# Shaping a minibinder for a PemK-family toxin

A tyrosine near the C-terminus of the target, a PemK-family toxin from an unclassified Campylobacter, offers a binder both an aromatic ring and a backbone hydrogen bond. The starting design, an 88-residue helical minibinder, uses both. Nothing here is measured in a lab: the structures and the effect of every change come from computer prediction.

Target: MGLVLYGKWNRIKKEINNKENKRIKVGKIYWVHVGYNIGSEVYGKGNKFVRPVLVVKQINNIGLFLGIPLSSRNNKLYYEFIDSKNKVQYAMMFQIRTFSSKRVINLYGAIDDKSLLDIKNKIKDLYNL

Starting binder: SKEEEERRADARAARKGLKEAVKELKEEGLKLPVTEELKQLIHIQLLAEVRLIYPDKKKGKKFRRMSREEKIAFLKKKAKAILRELAQ

Co-folded model of the target and the binder:
């Protein structure tokens, strides 16, 4: 079963790599091809391995962004916020990673400014500056 | 606290691992321009990946037992993987 999913993700990844970089904005939440990953790493759901991802930094000129995958289920390590669709979301703070903007599918929603600032401050602690 | 000291030590190891990864990949002909902005993003990802290791029963225990030099080597390997993926 795992070998089949890795094979399927590898085919999708090749298709994604042929796409152009997309323009994305900090504070927006996009549907993203997160992929099928290893162990405890977050994976995307469904046939296209997708998950909502919050954008916290971007370098659009090289098509990169720093994103935090979202979960609908709580964990004590997640950051709870209410998104622009009035849904409770849990930002998986320790699953933060860089993504190519080619992985972006479409807009899902947004985070409020106060929650975004709080998340950025928590990332500074993680960044250890 | 001990947790804060551990995070700071891991951050230092990640910075060194990343510096070494960039140096080695440039010597191997990597064409990706590695700016300070990009290094900051990769640094954050490395530390986030370390936080995923700690809750794992087996991997967390192994990582805590690594020497500083072993952690640098481990994080250098991860940084190289990230850089190679970004360069594609």
């Amino acid at each position: 079963m795992g070998l089949v999913l890795y094979g399927k993700w590898n085919r999708i990844k090749k298709e994604i790599n042929n796409k152009e970089n997309k323009r994305i904005k900090v504070g927006k939440i996009y549907w993203v091809h997160v992929g099928y990953n290893i162990g405890s790493e977050v994976y995307g759901k469904g046939n296209k391995f997708v998950r909502p991802v919050l954008v916290v930094k971007q370098i659009n000129n090289i098509g990169l962004f720093l994103g935090i995958p979202l979960s609908s289920r709580n964990n004590k390590l997640y950051y709870e916020f209410i998104d622009s669709k009035n849904k409770v979301q849990y930002a998986m703070m320790f699953q933060i990673r860089t993504f190519s903007s080619k992985r972006v599918i479409n807009l899902y929603g947004a985070i409020d400014d106060k929650s975004l600032l709080d998340i950025k401050n928590k990332i500074k602690d993680l960044y250890n500056l | 606290s001990k947790e804060e000291e551990e995070r700071r030590a891991d951050a230092r190891a990640a910075r060194k691992g990343l510096k070494e990864a960039v140096k080695e990949l440039k010597e191997e002909g990597l064409k990706l321009p590695v700016t300070e902005e990009l290094k900051q993003l990769i640094h954050i990802q490395l530390l986030a990946e370390v936080r995923l290791i700690y809750p794992d029963k087996k991997k967390g225990k192994k990582f805590r037992r690594m020497s500083r030099e072993e952690k640098i080597a481990f994080l250098k390997k991860k940084a190289k993987a990230i850089l190679r993926e970004l360069a594609q």

That tyrosine is the target's Tyr127, part of a nonpolar patch with Leu66, Phe94, Ile96 and Ile123. The binder lays its second helix across this patch, with its first and fourth helices at the edges. Every replacement is made in the binder, and each mutant is compared with the template, the best design up to that point.

## Ile44Phe and Leu47Ile

Do phenylalanine in place of Ile44 and isoleucine in place of Leu47 reduce the binder's predicted affinity? Yes, they reduce it. In the template, these second-helix residues both touch the target's Tyr127, and Ile44 also nestles against its Leu66, Ile96 and Ile123. The mutant has no reliable docking position. A ring may be too bulky at 44, though the change at 47 could also contribute.

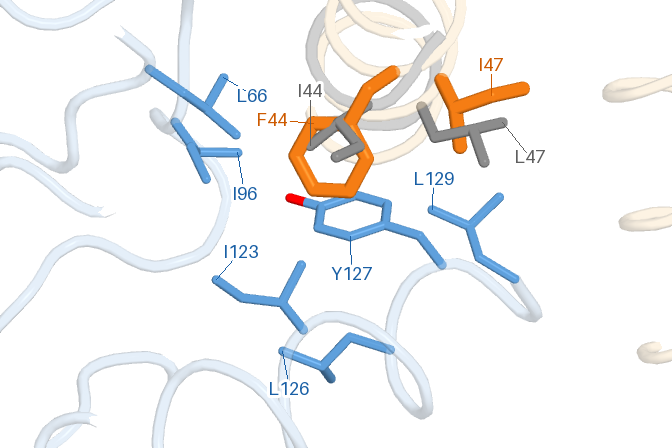
Ile44Phe and Leu47Ile near the target's Leu66, Ile96, Ile123 and Tyr127, with old side chains gray, new ones orange and target residues blue. Only one of the repeated predictions is pictured each time, with dashes for its possible hydrogen bonds; the text goes by what most predictions agree on, which may be fewer bonds.

## Glu49Asn and Tyr54Leu

Would you expect asparagine in place of Glu49 and leucine in place of Tyr54 to help the binder engage the target? Yes, they should help greatly. Neither second-helix position holds a steady contact before or after, so the contacts leave the gain unexplained. This mutant becomes the template.

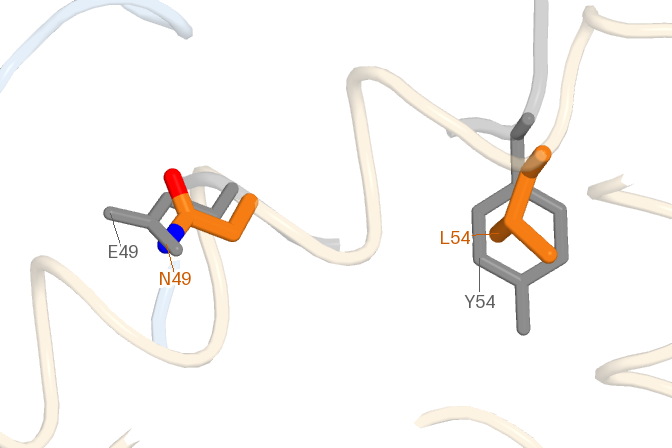
Glu49Asn and Tyr54Leu, with no target residue near enough to draw.

## Leu47Val and Leu86Ile

Would you expect valine in place of Leu47 and isoleucine in place of Leu86 to destabilise the complex? Yes, it is likely much less stable. Position 86, in the fourth helix, still meets the target's Leu64, but position 47 moves from the target's Tyr127 to Leu126. The binder shifts, losing its hydrogen bonds to the target's backbone at Tyr127 and Asn128. Both newcomers branch close to the backbone, which may suit these helices less than leucine does.

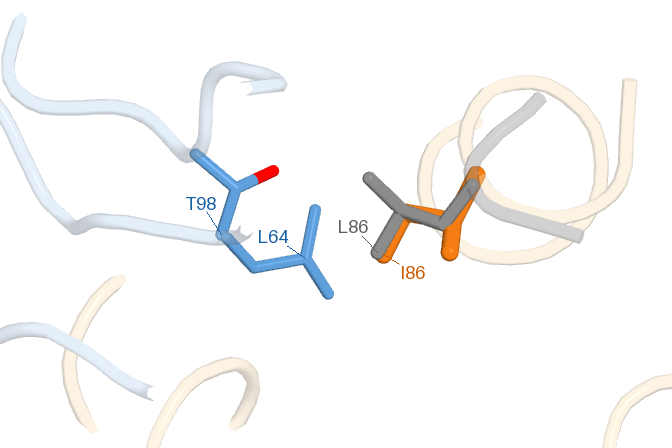
Leu86Ile beside the target's Leu64 and Thr98.

## Pro33His and Leu38Met

Are histidine in place of Pro33 and methionine in place of Leu38 expected to increase affinity? No, a large decrease is expected. Pro33 lies in a loop without a steady target contact, while Leu38, early in the second helix, rests on the target's Ile59. The mutant cannot be placed with confidence. Both replacements add flexibility, which might loosen this corner.

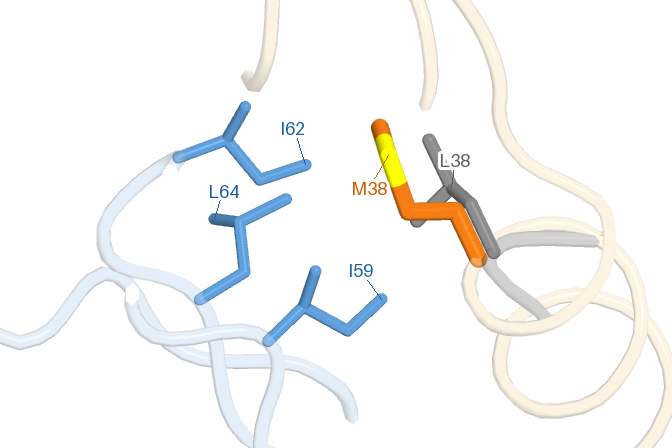
Leu38Met, overlaid on the earlier pose, near the target's Ile59, Ile62 and Leu64.

## Glu85Asp and Gln88Glu

Do aspartate in place of Glu85 and glutamate in place of Gln88 give better predicted affinity than the template has? No, poorer affinity. Glu85, in the fourth helix, forms a salt bridge with the target's Arg103. Aspartate keeps the charge but loses the bridge, probably because it is shorter. The terminal position 88 has no steady partner in either design.

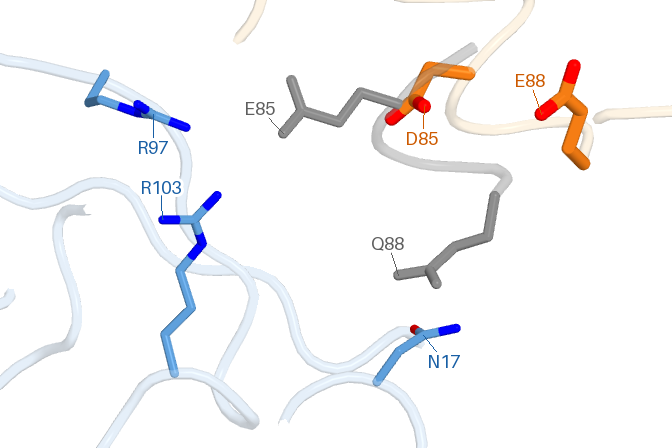
Glu85Asp and Gln88Glu with the target's Asn17, Arg97 and Arg103.

## Arg7Ala and Arg15Gln

Do alanine in place of Arg7 and glutamine in place of Arg15 reduce predicted affinity? Yes, sharply. From the first helix, Arg7 grazes the target's Asn128 and Arg15 hydrogen-bonds to its backbone. Neither replacement keeps a steady contact, and the binder's Ala11 loses Asn128 too. Arginine's long reach seems useful for holding the target's tail.

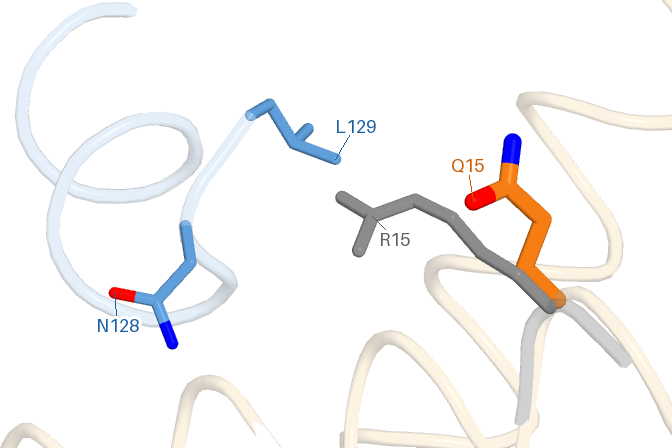
Arg15Gln near the target's Asn128 and Leu129.

## Leu41Val and Glu85Gln

Would you expect valine in place of Leu41 and glutamine in place of Glu85 to help engagement? No, they should hinder it badly. Leu41, in the second helix, touches the target's Lys57, Ile59, Leu66 and Thr98, whereas valine reaches only Lys57. Uncharged glutamine gives up the salt bridge to the target's Arg103, and the binder's Ala48 and Leu52 slip off the target's Phe94. Either replacement could be responsible.

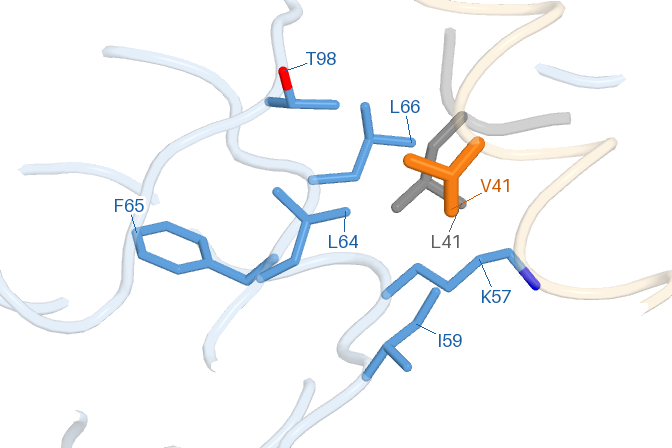
Leu41Val among the target's Lys57, Ile59, Leu66 and Thr98.

## Arg7His and Ile44Thr

Would you expect histidine in place of Arg7 and threonine in place of Ile44 to destabilise the complex? Yes, severe destabilisation is likely. No dependable binding arrangement emerges. Arg7 only brushes the target in the template, so suspicion falls on position 44, where threonine would bring a hydroxyl into a greasy pocket and fill less of it.

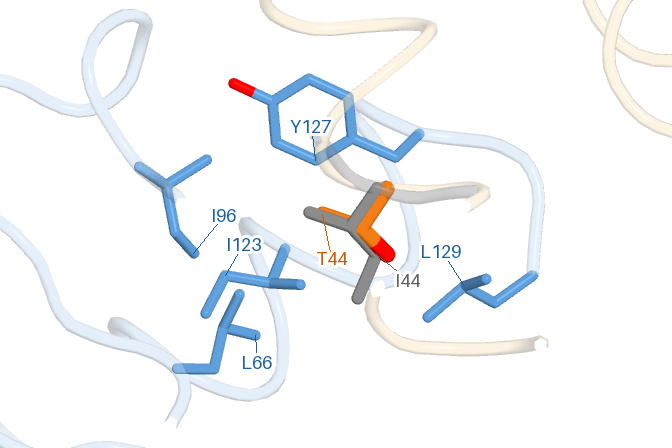
Ile44Thr, overlaid on the earlier pose, among the target's Leu66, Ile96, Ile123, Tyr127 and Leu129.

## Ala11Ile and His43Thr

Are isoleucine in place of Ala11 and threonine in place of His43 expected to increase affinity? No, a steep drop is expected. Isoleucine keeps the contact with the target's Asn128 and adds Tyr127, but threonine loses the histidine's hydrogen bond to the Tyr127 backbone. The binder's Arg15, Ile44 and Ala48 also lose contacts at this end of the target, suggesting that extra bulk at 11 may disturb the fit.

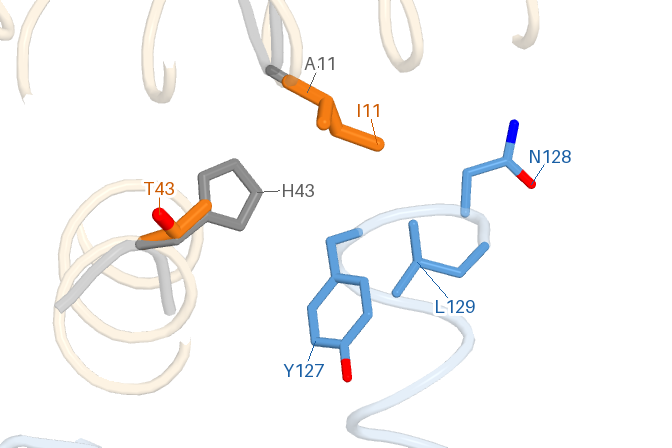
Ala11Ile and His43Thr beside the target's Tyr127, Asn128 and Leu129.

## Leu41Ala and Asp56Asn

Do alanine in place of Leu41 and asparagine in place of Asp56 give better predicted affinity than the template has? Yes, better affinity. Alanine retains only the target's Ile59, and loop position 56 stays without a steady contact. The binder's His43 and Ala11 let go, but its Glu37 gains a hydrogen bond to the target's Asn60 backbone and its Glu85 gains a salt bridge to Arg97. A small residue that favors helices may let the binder settle differently, though the charge removed at 56 could also matter. This mutant becomes the template.

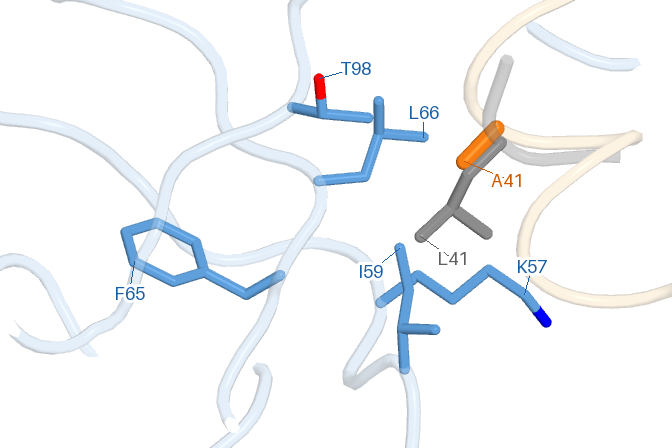
Leu41Ala near the target's Lys57, Ile59, Leu66 and Thr98.

## Leu32Thr and Glu37Lys

Do threonine in place of Leu32 and lysine in place of Glu37 reduce predicted affinity? Yes, by a wide margin. In the template, loop residue Leu32 skims the target's Ile62 and Leu64, while Glu37 lies against its Lys57 and Ile59 and bonds to Asn60. The mutant's placement is uncertain, perhaps because the new lysine and the target's Lys57 repel each other.

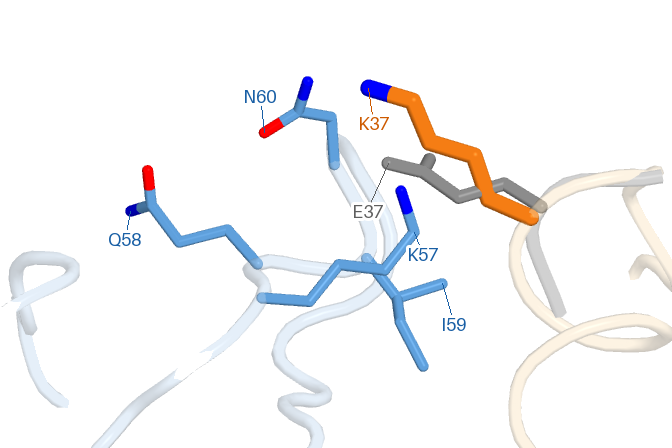
Glu37Lys, overlaid on the earlier pose, near the target's Lys57, Ile59 and Asn60.

## Ala48Arg and Ile82Tyr

Would you expect arginine in place of Ala48 and tyrosine in place of Ile82 to help engagement? No, they should hinder it greatly. Ala48 fits against the target's Phe94 and Tyr127, and Ile82, in the fourth helix, lightly touches its Thr98. The mutant finds no convincing fit. A long, charged side chain probably has no room at 48, and tyrosine may add crowding.

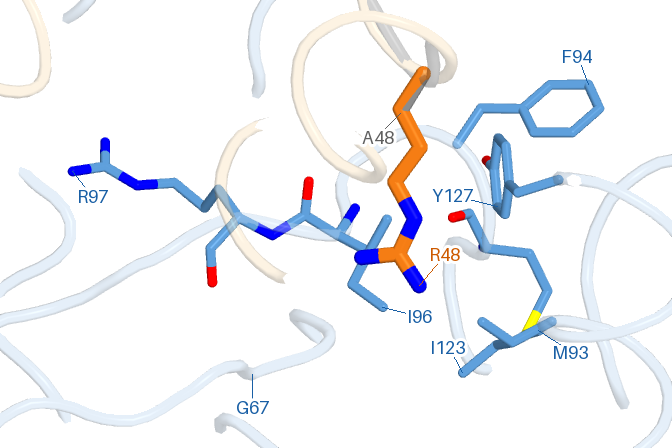
Ala48Arg, overlaid on the earlier pose, among the target's Phe94, Ile96, Arg97 and Tyr127.

## Leu32Phe and Pro33Gln

Would you expect phenylalanine in place of Leu32 and glutamine in place of Pro33 to destabilise the complex? Yes, it is likely far less stable. Phenylalanine takes over the contact that proline made with the target's Ile62, while glutamine just grazes its Asn61. The binder's His43 regains its hydrogen bond, but Glu37 and Ala41 lose the target's Ile59, and the bond to Asn60 disappears. The altered loop may misalign the start of the second helix.

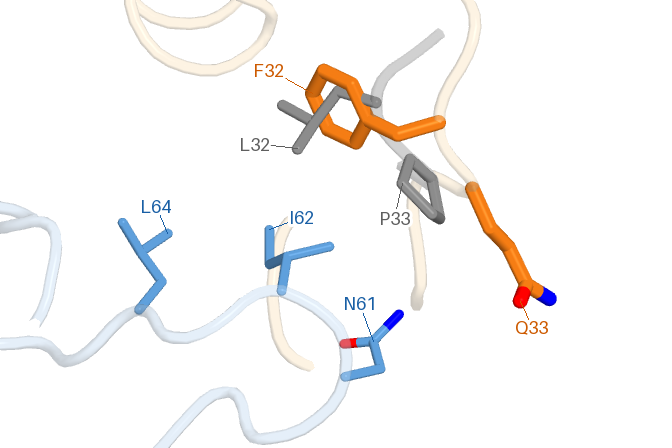
Leu32Phe and Pro33Gln near the target's Asn61, Ile62 and Leu64.

## Arg51Leu and Glu85Phe

Are leucine in place of Arg51 and phenylalanine in place of Glu85 expected to increase affinity? No, a large decrease is expected. In the template, Arg51 lies against the target's Phe94, and Glu85 pairs with its Arg97 and Arg103. The mutant has no trustworthy bound position. Phenylalanine cannot form those salt bridges, a plausible cause, although leucine's share is unknown.

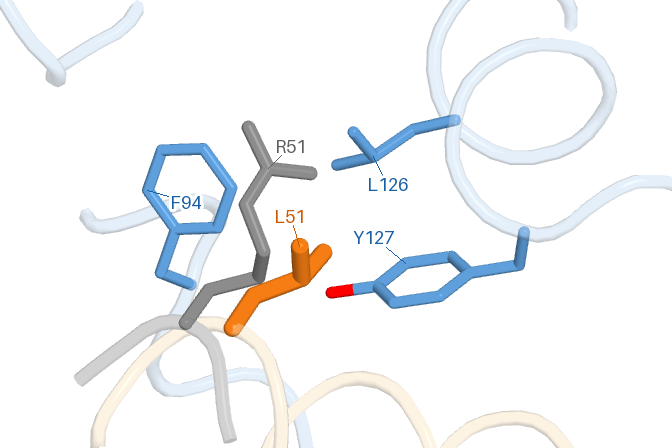
Arg51Leu beside the target's Phe94, Leu126 and Tyr127.

## Gln40Lys and Ile44Met

Do lysine in place of Gln40 and methionine in place of Ile44 give better predicted affinity than the template has? No, much poorer affinity. Again the binder cannot be docked reliably. Gln40 sits at the edge of the target's Lys57, where a positive charge may be unwelcome. Methionine is nonpolar, but its flexible, unbranched chain may fill the pocket at 44 less well than isoleucine.

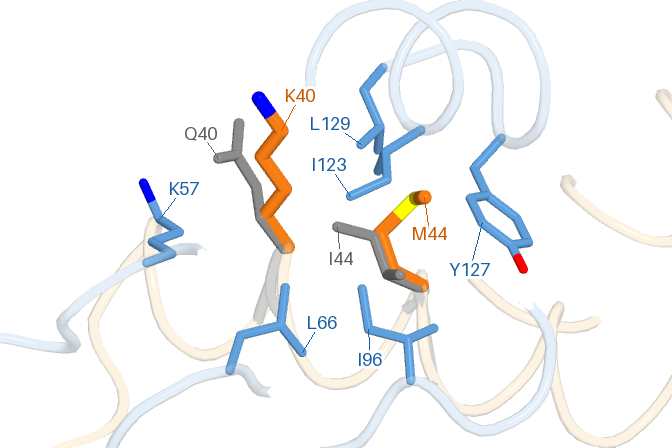
Gln40Lys and Ile44Met, overlaid on the earlier pose, near the target's Lys57, Leu66, Ile96 and Tyr127.

## Asn49Lys and Arg51Met

Do lysine in place of Asn49 and methionine in place of Arg51 reduce predicted affinity? No, they leave it about as it is. Lysine turns a glancing contact with the target's Glu41 into a salt bridge, and methionine keeps arginine's contact with the target's Phe94. This suggests that a long nonpolar stem can serve at 51 without a charge, though opposing effects could cancel. The template is kept.

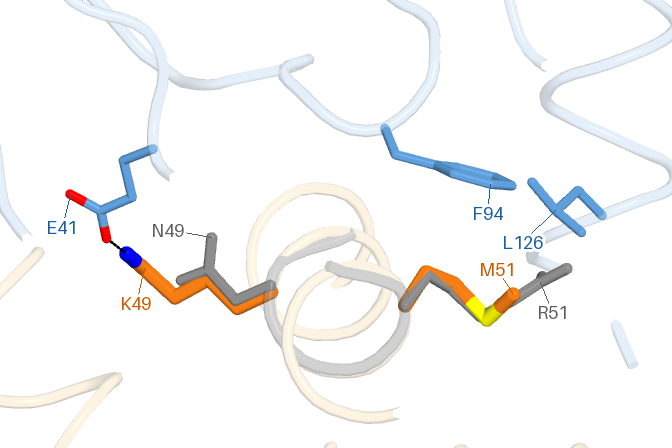
Asn49Lys and Arg51Met with the target's Glu41, Phe94 and Leu126.

## Glu37Arg and Ala48Ser

Would you expect arginine in place of Glu37 and serine in place of Ala48 to help engagement? No, they should hinder it severely. No clear binding mode is predicted. Arginine would put a positive charge near the target's Lys57, and serine a hydroxyl against its Phe94 and Tyr127. Either mismatch might be enough.

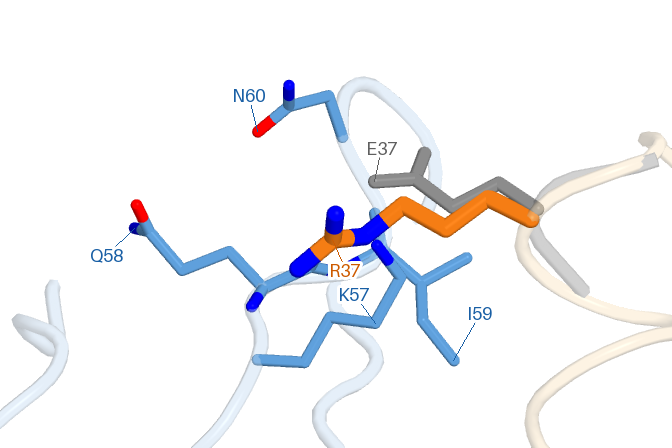
Glu37Arg, overlaid on the earlier pose, near the target's Lys57, Ile59 and Asn60.

## Leu52Met and Pro55Leu

Would you expect methionine in place of Leu52 and leucine in place of Pro55 to destabilise the complex? No, it is likely stabilised. Methionine keeps the target's Phe94 while giving up Gln95. At the end of the second helix, where proline has no steady contact, leucine reaches the target's Leu77 and Phe94. This wider nonpolar coverage may explain the gain, along with a new hydrogen bond from the binder's Gln88 to the target's Asn17. This mutant becomes the template.

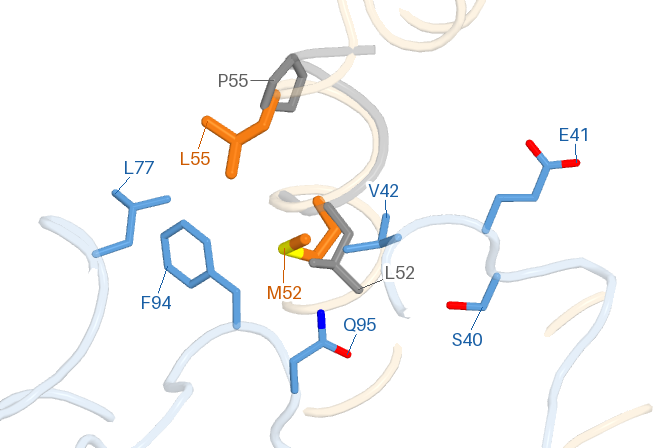
Leu52Met and Pro55Leu near the target's Leu77, Phe94 and Gln95.

## Ala48Phe and Arg51Trp

Are phenylalanine in place of Ala48 and tryptophan in place of Arg51 expected to increase affinity? No, a large decrease is expected. Phenylalanine reaches the target's Met93, Phe94, Ile96, Ile123 and Leu126, but loses alanine's contact with Tyr127. Tryptophan touches the target's Phe94 and Leu126, yet lacks arginine's hydrogen bond to the Leu126 backbone. The binder's Ile44 also loses the target's Leu129, and its Gln88 loses Asn17. The rings may wedge the helix out of position despite their extra contacts.

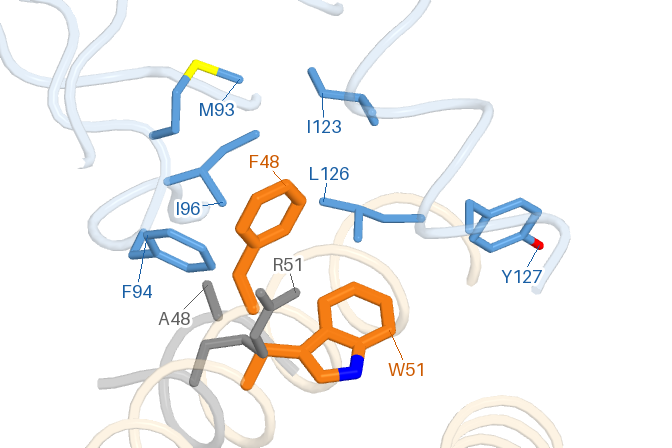
Ala48Phe and Arg51Trp among the target's Phe94, Ile96, Leu126 and Tyr127.

## The resulting binder

The best design overall carries Asn49, Leu54, Ala41, Asn56, Met52 and Leu55. Its interface is confidently modelled, and its predicted binding is far better than the starting design's.

Final binder: SKEEEERRADARAARKGLKEAVKELKEEGLKLPVTEELKQAIHIQLLANVRMILLNKKKGKKFRRMSREEKIAFLKKKAKAILRELAQ

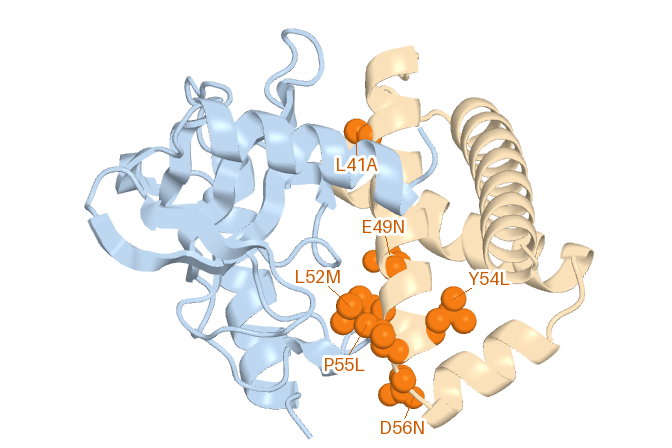
The final complex, with the target pale blue, the binder pale orange and side chains that differ from the start as orange spheres.

## What this target wants

The predictions favor a closely fitted, largely nonpolar face on the binder's second helix. Ile44 fills the pocket formed by the target's Ile96, Ile123, Tyr127 and Leu129, with Leu47 on Tyr127 and a small Ala48 against Phe94 and Tyr127. Long side chains at 51, 52 and 55 cover the target's Phe94, with Leu55 extending to Leu77. At the other end, Leu38 and Ala41 meet the target's Ile59, and Leu86 from the fourth helix meets Leu64.

Polar contacts frame this core. The binder's Gln45 hydrogen-bonds to the target's Thr98, though it is never varied. Position 85 appears to need glutamate's charge and length to reach the target's Arg97 and Arg103.

The predictions disfavor changing the shape of Ile44, adding bulk or polarity at 48, placing positive charges near the target's Lys57, replacing Pro33 and shortening the first helix's arginines. Because every mutant carries paired replacements, these preferences for single positions remain inferences.